The target is the Gp6-like head-tail connector protein from Eubacteriales.

Target sequence: MELKELKSRVRVKADTADEEIKGLVAACESDMRMRGIYGTEADPLYAQAIVLYCKANYGYDDNTERFREAYESLRDSMALSGDYSLGVMGYGG

Starting nanobody binder, numbered sequentially along the chain: QLQLVESGGGLVQAGGSMRLSCAASRNIDLFIVGWHRQAPGKQRELVAKILHTYSEYADSVKGRFTISRDNTKNTVYLQMNSLKVEDTAVYYCAALDVYDVELYWGQGTQVTVSS

Structure prediction before any mutation:
Amino acid sequence: MELKELKSRVRVKADTADEEIKGLVAACESDMRMRGIYGTEADPLYAQAIVLYCKANYGYDDNTERFREAYESLRDSMALSGDYSLGVMGYGG
Amino acid sequence: QLQLVESGGGLVQAGGSMRLSCAASRNIDLFIVGWHRQAPGKQRELVAKILHTYSEYADSVKGRFTISRDNTKNTVYLQMNSLKVEDTAVYYCAALDVYDVELYWGQGTQVTVSS
């Protein structure tokens, strides 16, 4: 998912936010990897997890707690599925 | 745009079992579905939630209650075993869309556990 598309989905337009958004993506992917999730943005649920994380941690949205709840539940569901493990992602070739 | 209808409540003796159903008006595969309960004079509390095969439970019901889903029927179940008088409450089904983060509630079903 390109930065422009992510910013649109998070409803952020300012170019000055680019480094903060990239930092949030890196933090989100680190959080997912700690739980064994090694997906890519080509997967719609993986991409949605990144969007939810960014919405929960960027800006002043009054839905922040709902975004966090949705992210954490989606992340934990993805971790349990096994579809995003290093073995699955590493061997598909 | 999502309707939830709970069923299966009623009167049961302590130590008994009961299964609640939450029928959704459309596919709920990408919804976090939860059962909440509210006893008279108390705050509504989460009992269990499920997304795909991932589930969580309140400590007060672990080992006694099981949440499950049947995607072919767009239905989520709460199997309640070893019921206690303190499980008496109105039970509500709630669903949270993982994409637009909209929260939907059912109307509730009464569960009464008699000693």

All structures and binding effects described here are computed predictions; none has been measured.

Trial 1 combines Thr53Ser and Tyr54Asn in CDR2 with Tyr99Phe and Leu103Arg in CDR3. What these replacements do is reduce predicted binding. In the starting design, Tyr54 hydrogen-bonds to target Asp76, and Tyr99 lies against target Leu45 and Gln48. The variant cannot be placed reliably, so its contacts offer no explanation. The starting design remains the parent, the best design so far.

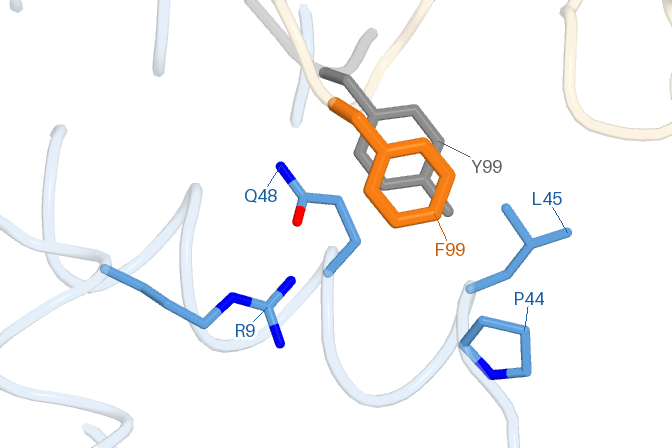
Tyr99Phe, with the old side chain in gray, the new one in orange, and target Arg9, Pro44, Leu45 and Gln48 in blue. Here and below, any dashes link polar atoms that lie close in one sampled model; some don't hold up in repeat predictions, and the text doesn't count them.

Trial 2 makes Thr53Ser alone. Against this target, the variant is predicted to be a better binder than the parent. Serine keeps the hydroxyl, drops a methyl group and, like threonine, only grazes target Leu80. Elsewhere, binder Leu96 gains packing against target Glu69 and binder Leu103 against target Arg66, while binder Tyr54 loses its packing against target Leu80. The benefit may therefore be indirect. Ser53 is carried forward.

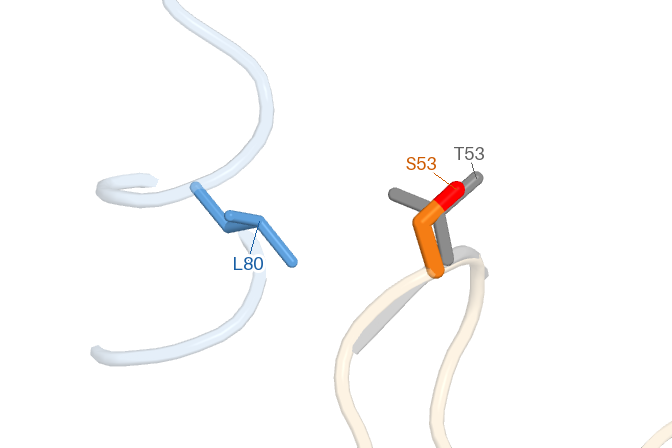
Thr53Ser beside target Leu80.

Trial 3 introduces Lys49Ser in CDR2 and Leu96Val, Val98Gly and Leu103Asp in CDR3. The variant's computed affinity is far lower than the parent's. Lys49 had hydrogen-bonded to target Ser73, the Val98 backbone to target Gln48, and both leucines had rested on target Arg66. No dependable complex emerges. Shorter side chains may leave gaps, and glycine may loosen the loop.

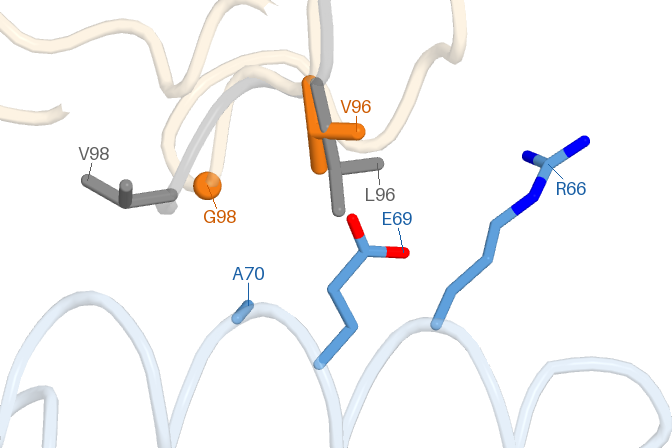
Leu96Val and Val98Gly, overlaid on the parent's pose, with target Arg66, Glu69 and Ala70.

In trial 4, Ile32Asn, His52Thr, Glu102Gln and Leu103Asn, spread over all three CDRs, render the binder much less sticky toward the target in the prediction. In the parent, Ile32 covers target Ala70 and Ser73, His52 hydrogen-bonds to target Ser77, and Leu103 leans on target Arg66. The new contacts are uncertain, but polar asparagines may substitute poorly for two nonpolar packing residues.

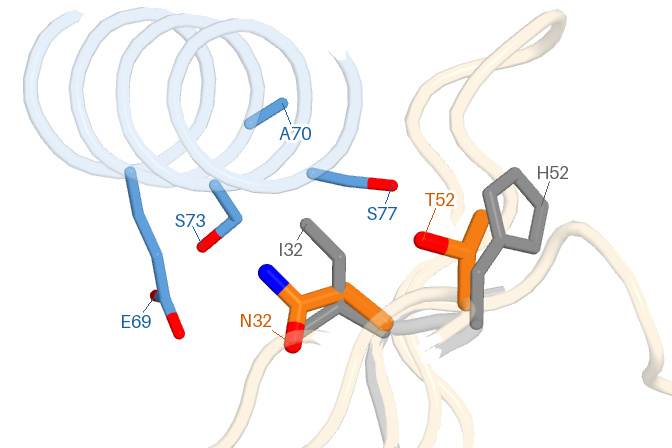
Ile32Asn and His52Thr, overlaid on the parent's pose, with target Glu69, Ala70, Ser73 and Ser77.

Trial 5 brings Ile32Pro, Lys49Val, Leu51Lys and Tyr99Ile; the binder is now expected to bind the target far less readily. The parent's Leu51, in CDR2, sits against target Ser73, Leu74 and Ser77, on the same helix that binder Ile32 and Lys49 contact. The variant has no clear binding position. Possible costs include burying a charge at position 51 and distorting CDR1 with proline.

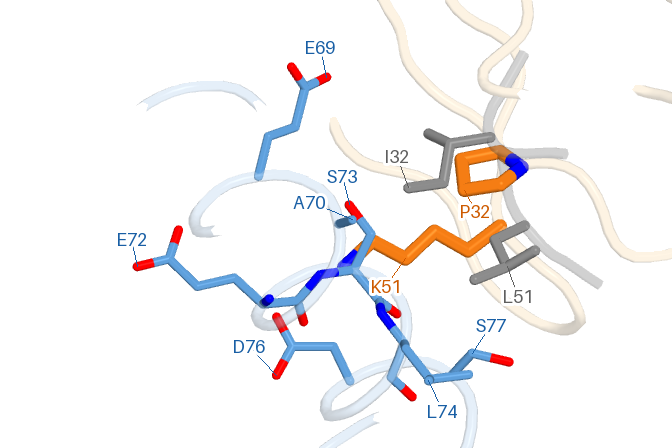
Leu51Lys and Ile32Pro, overlaid on the parent's pose, with target residues including Ala70, Ser73, Leu74 and Ser77.

Carrying Leu30Tyr, Tyr54Asn, Ser55Thr and Tyr99Phe, the binder of trial 6 is predicted to bind better than the parent. In CDR1, the larger Tyr30 packs against target Leu45, which leucine only brushed. Asn54 trades tyrosine's hydrogen bond to target Asp76 for one to the backbone of target Ser73, and adds contact with target Leu80. Phe99 preserves the old contacts, and position 55 makes no lasting contact in either form.

The new contacts suggest positions 30 and 54 as contributors, although neither is isolated. Tyr54Asn and Tyr99Phe also belonged to the unfavorable set in trial 1, so a group's outcome is a poor verdict on each member. All four replacements enter the parent.

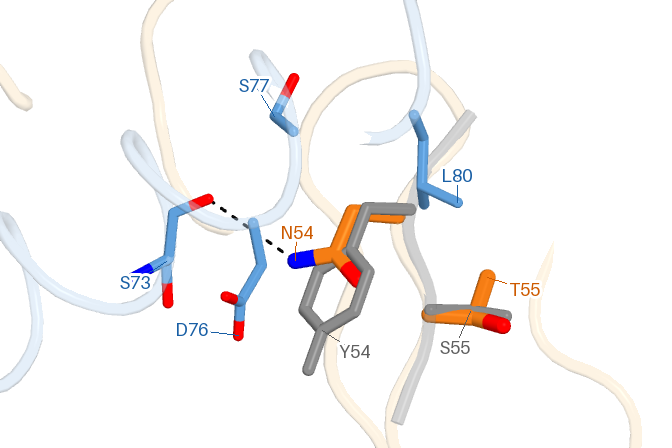
Tyr54Asn and Ser55Thr with target Ser73, Asp76, Ser77 and Leu80.

Trial 7 combines His52Lys and Glu56Asp in CDR2 with Leu96Tyr and Leu103Arg in CDR3. Their net effect is to boost predicted binding. Position 52 exchanges its hydrogen bond to target Ser77 for packing against target Leu45, presumably through lysine's hydrocarbon stem. Asp56 meets target Leu80, whereas glutamate had no stable partner. Tyr96 lies on target Ala70 and Ser73, along a helix that leucine had only skimmed in the parent, and position 103 lets go of target Arg66.

The whole binder also shifts. Its Ile32 moves from target Ala70 to Ser77, and its Leu51 from target Ser73 to Leu45. Binder Ser53 gains a hydrogen bond to target Asp83, while binder Asn54 loses its bond to target Ser73. A broad ring at position 96 plausibly suits the small side chains beneath it, but the gain belongs to the set, and all four replacements are kept.

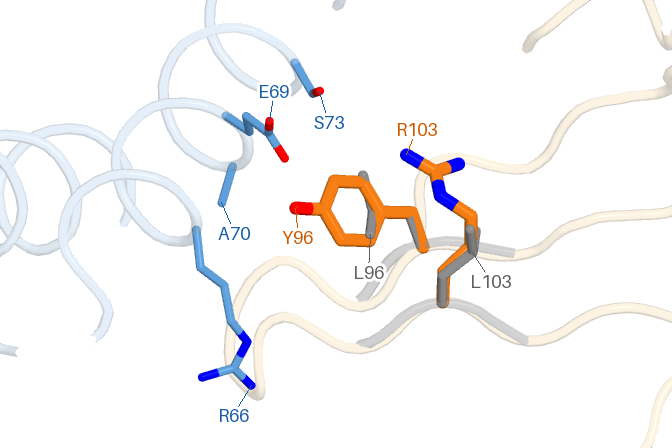
Leu96Tyr and Leu103Arg, with the old binder overlaid on the new pose, beside target Arg66, Glu69, Ala70 and Ser73.

Trial 8 makes the single reversion Phe99Tyr. For this target, the variant is modelled as a worse binder than the parent. Phenylalanine packs against target Pro44, Leu45 and Gln48. Tyrosine hydrogen-bonds to the Pro44 backbone but retains only the Gln48 packing. The added bond apparently does not repay the lost nonpolar contact and the cost of taking a hydroxyl out of water. Phe99 stays.

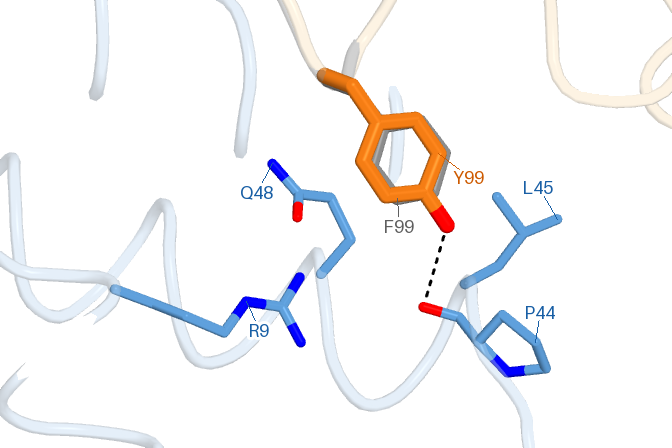
Phe99Tyr with target Arg9, Pro44, Leu45 and Gln48.

Trial 9 introduces Thr55Gly in CDR2. The variant's predicted affinity appears about the same as the parent's. Threonine's glancing contact with target Leu80 disappears. Binder Leu51 gains contact with target Met78 and binder Lys52 a salt bridge to target Asp43, but binder Asn54 loses its hydrogen bonds to target Ser81 and the Ser77 backbone. These changes may cancel, and Thr55 is retained.

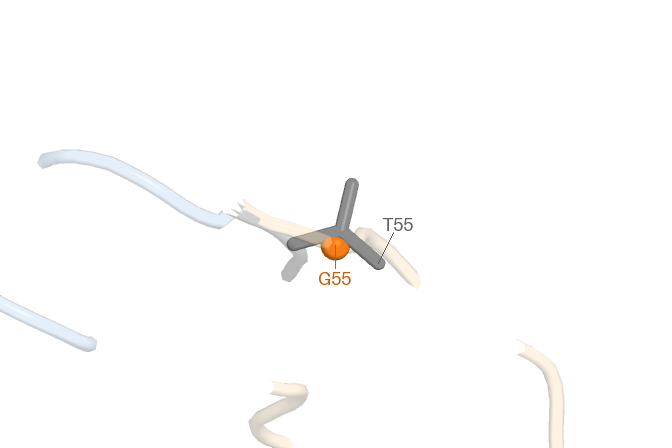
Thr55Gly, with no target residue near enough to be drawn.

In trial 10, Asp100Ile in CDR3 leaves the modelled binder about as sticky toward the target as the parent. Both residues hydrogen-bond to target Arg66 through their backbone, which probably explains why a charged side chain and a nonpolar one serve equally well. The replacement is not adopted.

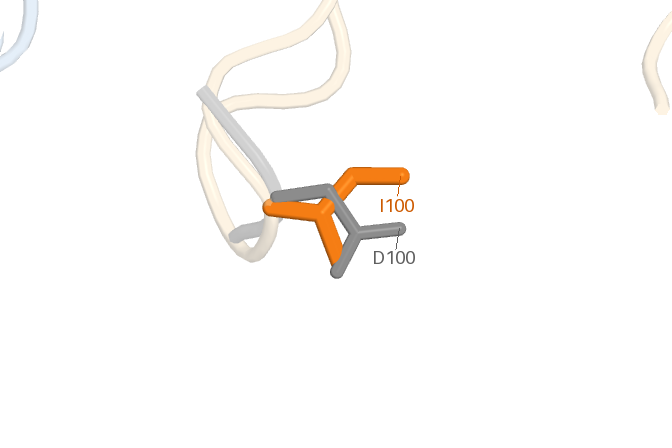
Asp100Ile, with no target residue near enough to be drawn.

Trial 11 brings Tyr30Leu, Lys52Ile, Tyr96Ala and Phe99Gln; the binder is now predicted to engage the target far less readily. The parent's Tyr30, Lys52 and Phe99 converge on target Leu45, while its Tyr96 covers target Ala70 and Ser73. No trustworthy arrangement is found for the variant. Removing three aromatic rings together probably strips away much of this packing.

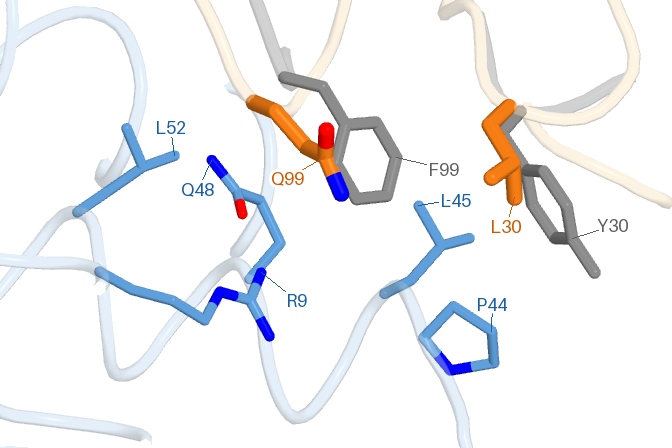
Phe99Gln and Tyr30Leu, overlaid on the parent's pose, with target Arg9, Pro44, Leu45, Gln48 and Leu52.

Carrying Leu51Val, Thr55Val, Asp56Gln and Phe99Thr, the binder of trial 12 is expected to bind far worse than the parent. Leu51 and Phe99 had both reached target Leu45, and Asp56 had rested against target Leu80. The new interface is unresolved, but the shorter, beta-branched residues at positions 51 and 99 may fail to reach the nonpolar patch.

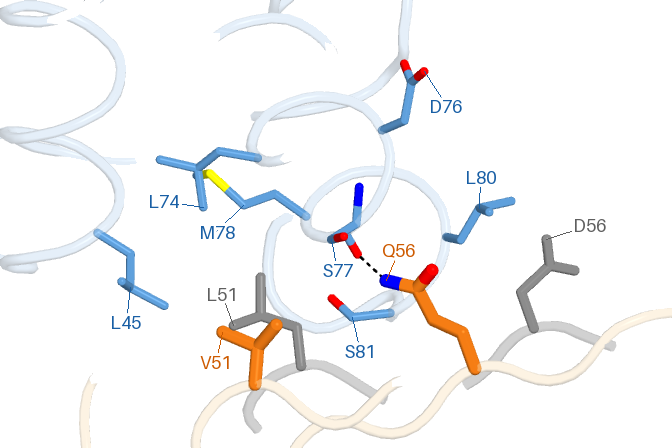
Leu51Val and Asp56Gln with target residues including Leu45, Ser77 and Leu80.

Trial 13 combines Ile32Asn, Ser53His, Phe99Gln and Val101Tyr. What they do is sharply reduce predicted binding. In the parent, Ser53 hydrogen-bonds to target Asp83, and Val101 in CDR3 nestles against target Arg66, Phe67 and Ala70. The variant's placement is unreliable. Larger rings may crowd these two sites, while amides at positions 32 and 99 may weaken nonpolar packing.

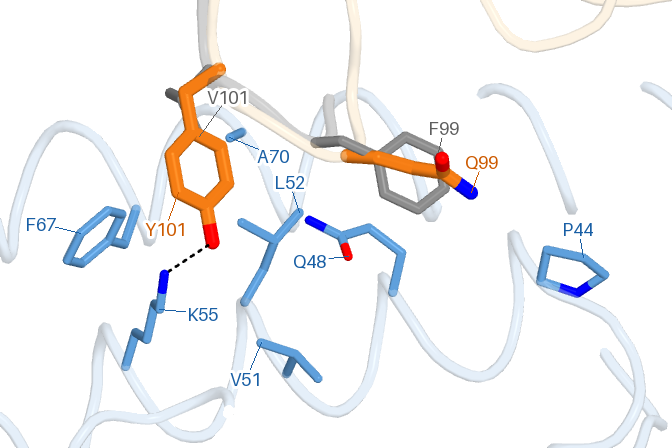
Val101Tyr and Phe99Gln with target residues including Pro44, Gln48, Phe67 and Ala70.

Trial 14 makes Tyr30Phe, Asn54Tyr, Tyr96Gln and Val98Leu. Toward the target, this variant is predicted to be a much poorer binder than the parent. Phe30 and Leu98 keep their predecessors' contacts. Tyr54 hydrogen-bonds to target Asp76 in place of Ser77 and Ser81, and Gln96 only brushes the helix that tyrosine covered. Binder Leu51 and Lys52 both leave target Leu45, and binder Ile32 leaves target Ser77. A new salt bridge from binder Arg103 to target Glu69 apparently cannot offset these losses.

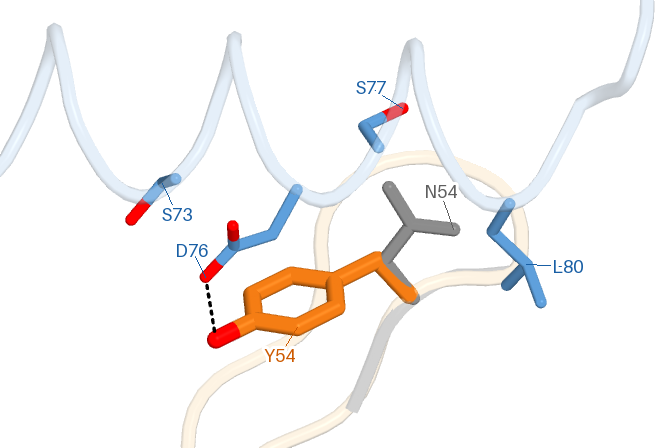
Asn54Tyr, with the old binder overlaid on the new pose, beside target Ser73, Asp76, Ser77 and Leu80.

Trial 15 introduces Ile32Leu, Asn54Phe, Phe99Leu and Val101Pro. Compared with the parent's, the variant's computed affinity is far lower. Asn54 had hydrogen-bonded to target Ser77 and Ser81, and the Val101 backbone to target Arg66. Phenylalanine has no polar side-chain group and proline no backbone amide hydrogen, so these bonds may be lost, although no convincing complex is available to confirm it.

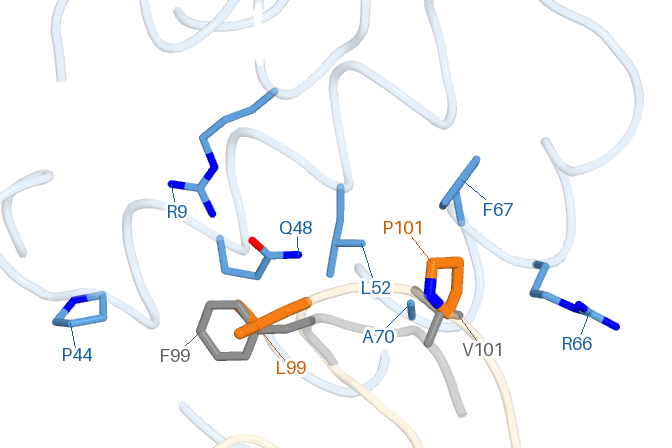
Val101Pro and Phe99Leu with target residues including Pro44, Gln48, Arg66 and Phe67.

In trial 16, Phe31Ser, Asp56Tyr, Tyr96Phe and Asp100Glu make the binder, by prediction, neither appreciably more nor less sticky than the parent. Position 31 in CDR1 has no persistent contact either way. Tyr56 still meets target Leu80, and Glu100 keeps the backbone bond to target Arg66. Phe96 holds target Ala70 but not Ser73. Binder Leu51 gains target Met78, while binder Asn54 loses its bond to the target Ser77 backbone. The largely preserved contacts may explain the tolerance. The parent is unchanged.

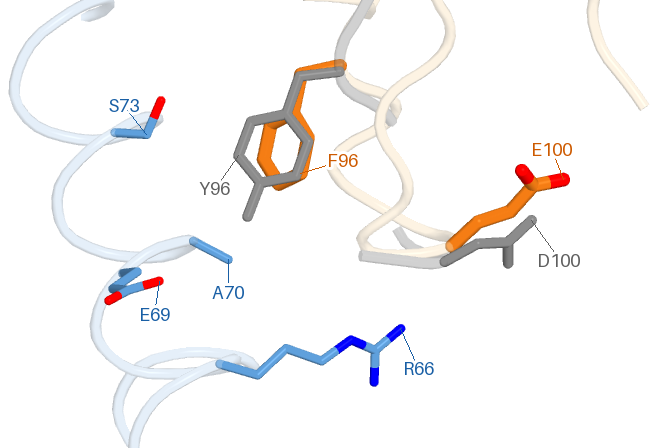
Tyr96Phe and Asp100Glu with target Arg66, Glu69, Ala70 and Ser73.

Trial 17 brings Tyr30Trp, Ser53Thr, Tyr96Ser and Phe99Tyr; the binder is now expected to bind the target much less readily. Its new contacts cannot be assigned. Serine removes the ring that covered target Ala70 and Ser73, and tryptophan may fit differently against target Leu45. Thr53 and Tyr99 were each the less favored residue in single comparisons, so several costs may add up.

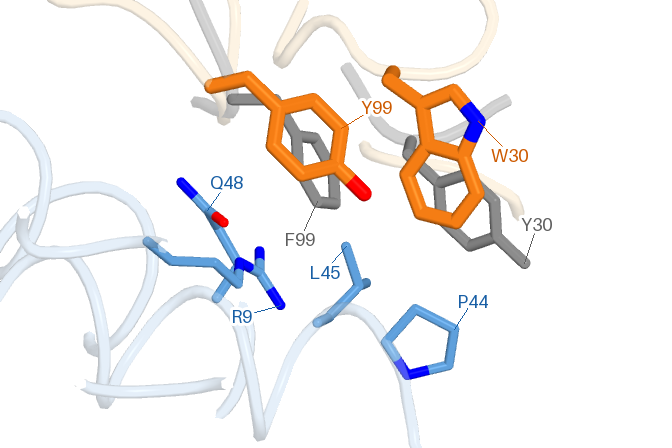
Phe99Tyr and Tyr30Trp with target Arg9, Pro44, Leu45 and Gln48.

The best design overall is that of trial 7, which carries Leu30Tyr, His52Lys, Thr53Ser, Tyr54Asn, Ser55Thr, Glu56Asp, Leu96Tyr, Tyr99Phe and Leu103Arg. It is predicted to bind far better than the starting nanobody, with moderate confidence in the modelled interface.

Final sequence: QLQLVESGGGLVQAGGSMRLSCAASRNIDYFIVGWHRQAPGKQRELVAKILKSNTDYADSVKGRFTISRDNTKNTVYLQMNSLKVEDTAVYYCAAYDVFDVERYWGQGTQVTVSS

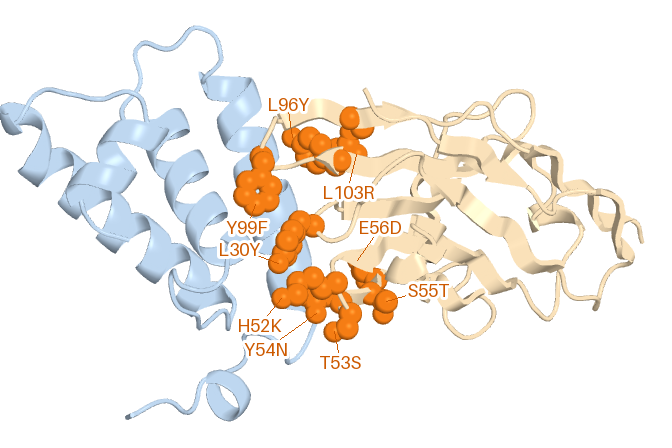
The final complex, with the target in pale blue, the binder in pale orange and side chains that differ from the start as orange spheres.

The predictions favor a binder that surrounds target Leu45 with nonpolar surface, supplied here by Tyr30, Leu51, Lys52 and Phe99. Along the target helix from Arg66 to Ser77, they favor an aromatic ring at binder position 96 and aliphatic residues at 32, 98 and 101. CDR3 adds backbone hydrogen bonds to target Gln48 and Arg66, and its Glu102 forms a salt bridge with that arginine. In CDR2, small polar residues fit best: Ser53 bonds to target Asp83, and Asn54 to target Ser77 and Ser81. Binder positions 31, 55, 56 and 100 tolerate some variation.

Only the preferences for serine over threonine at 53 and phenylalanine over tyrosine at 99 rest on single replacements; the other preferences are inferred from groups. With that limit, the predictions argue against small or polar substitutes for the binder's Ile32, Leu51, Tyr96 and Phe99, against proline or a bulky ring at 101, and against giving up packing around target Leu45 for an extra polar bond.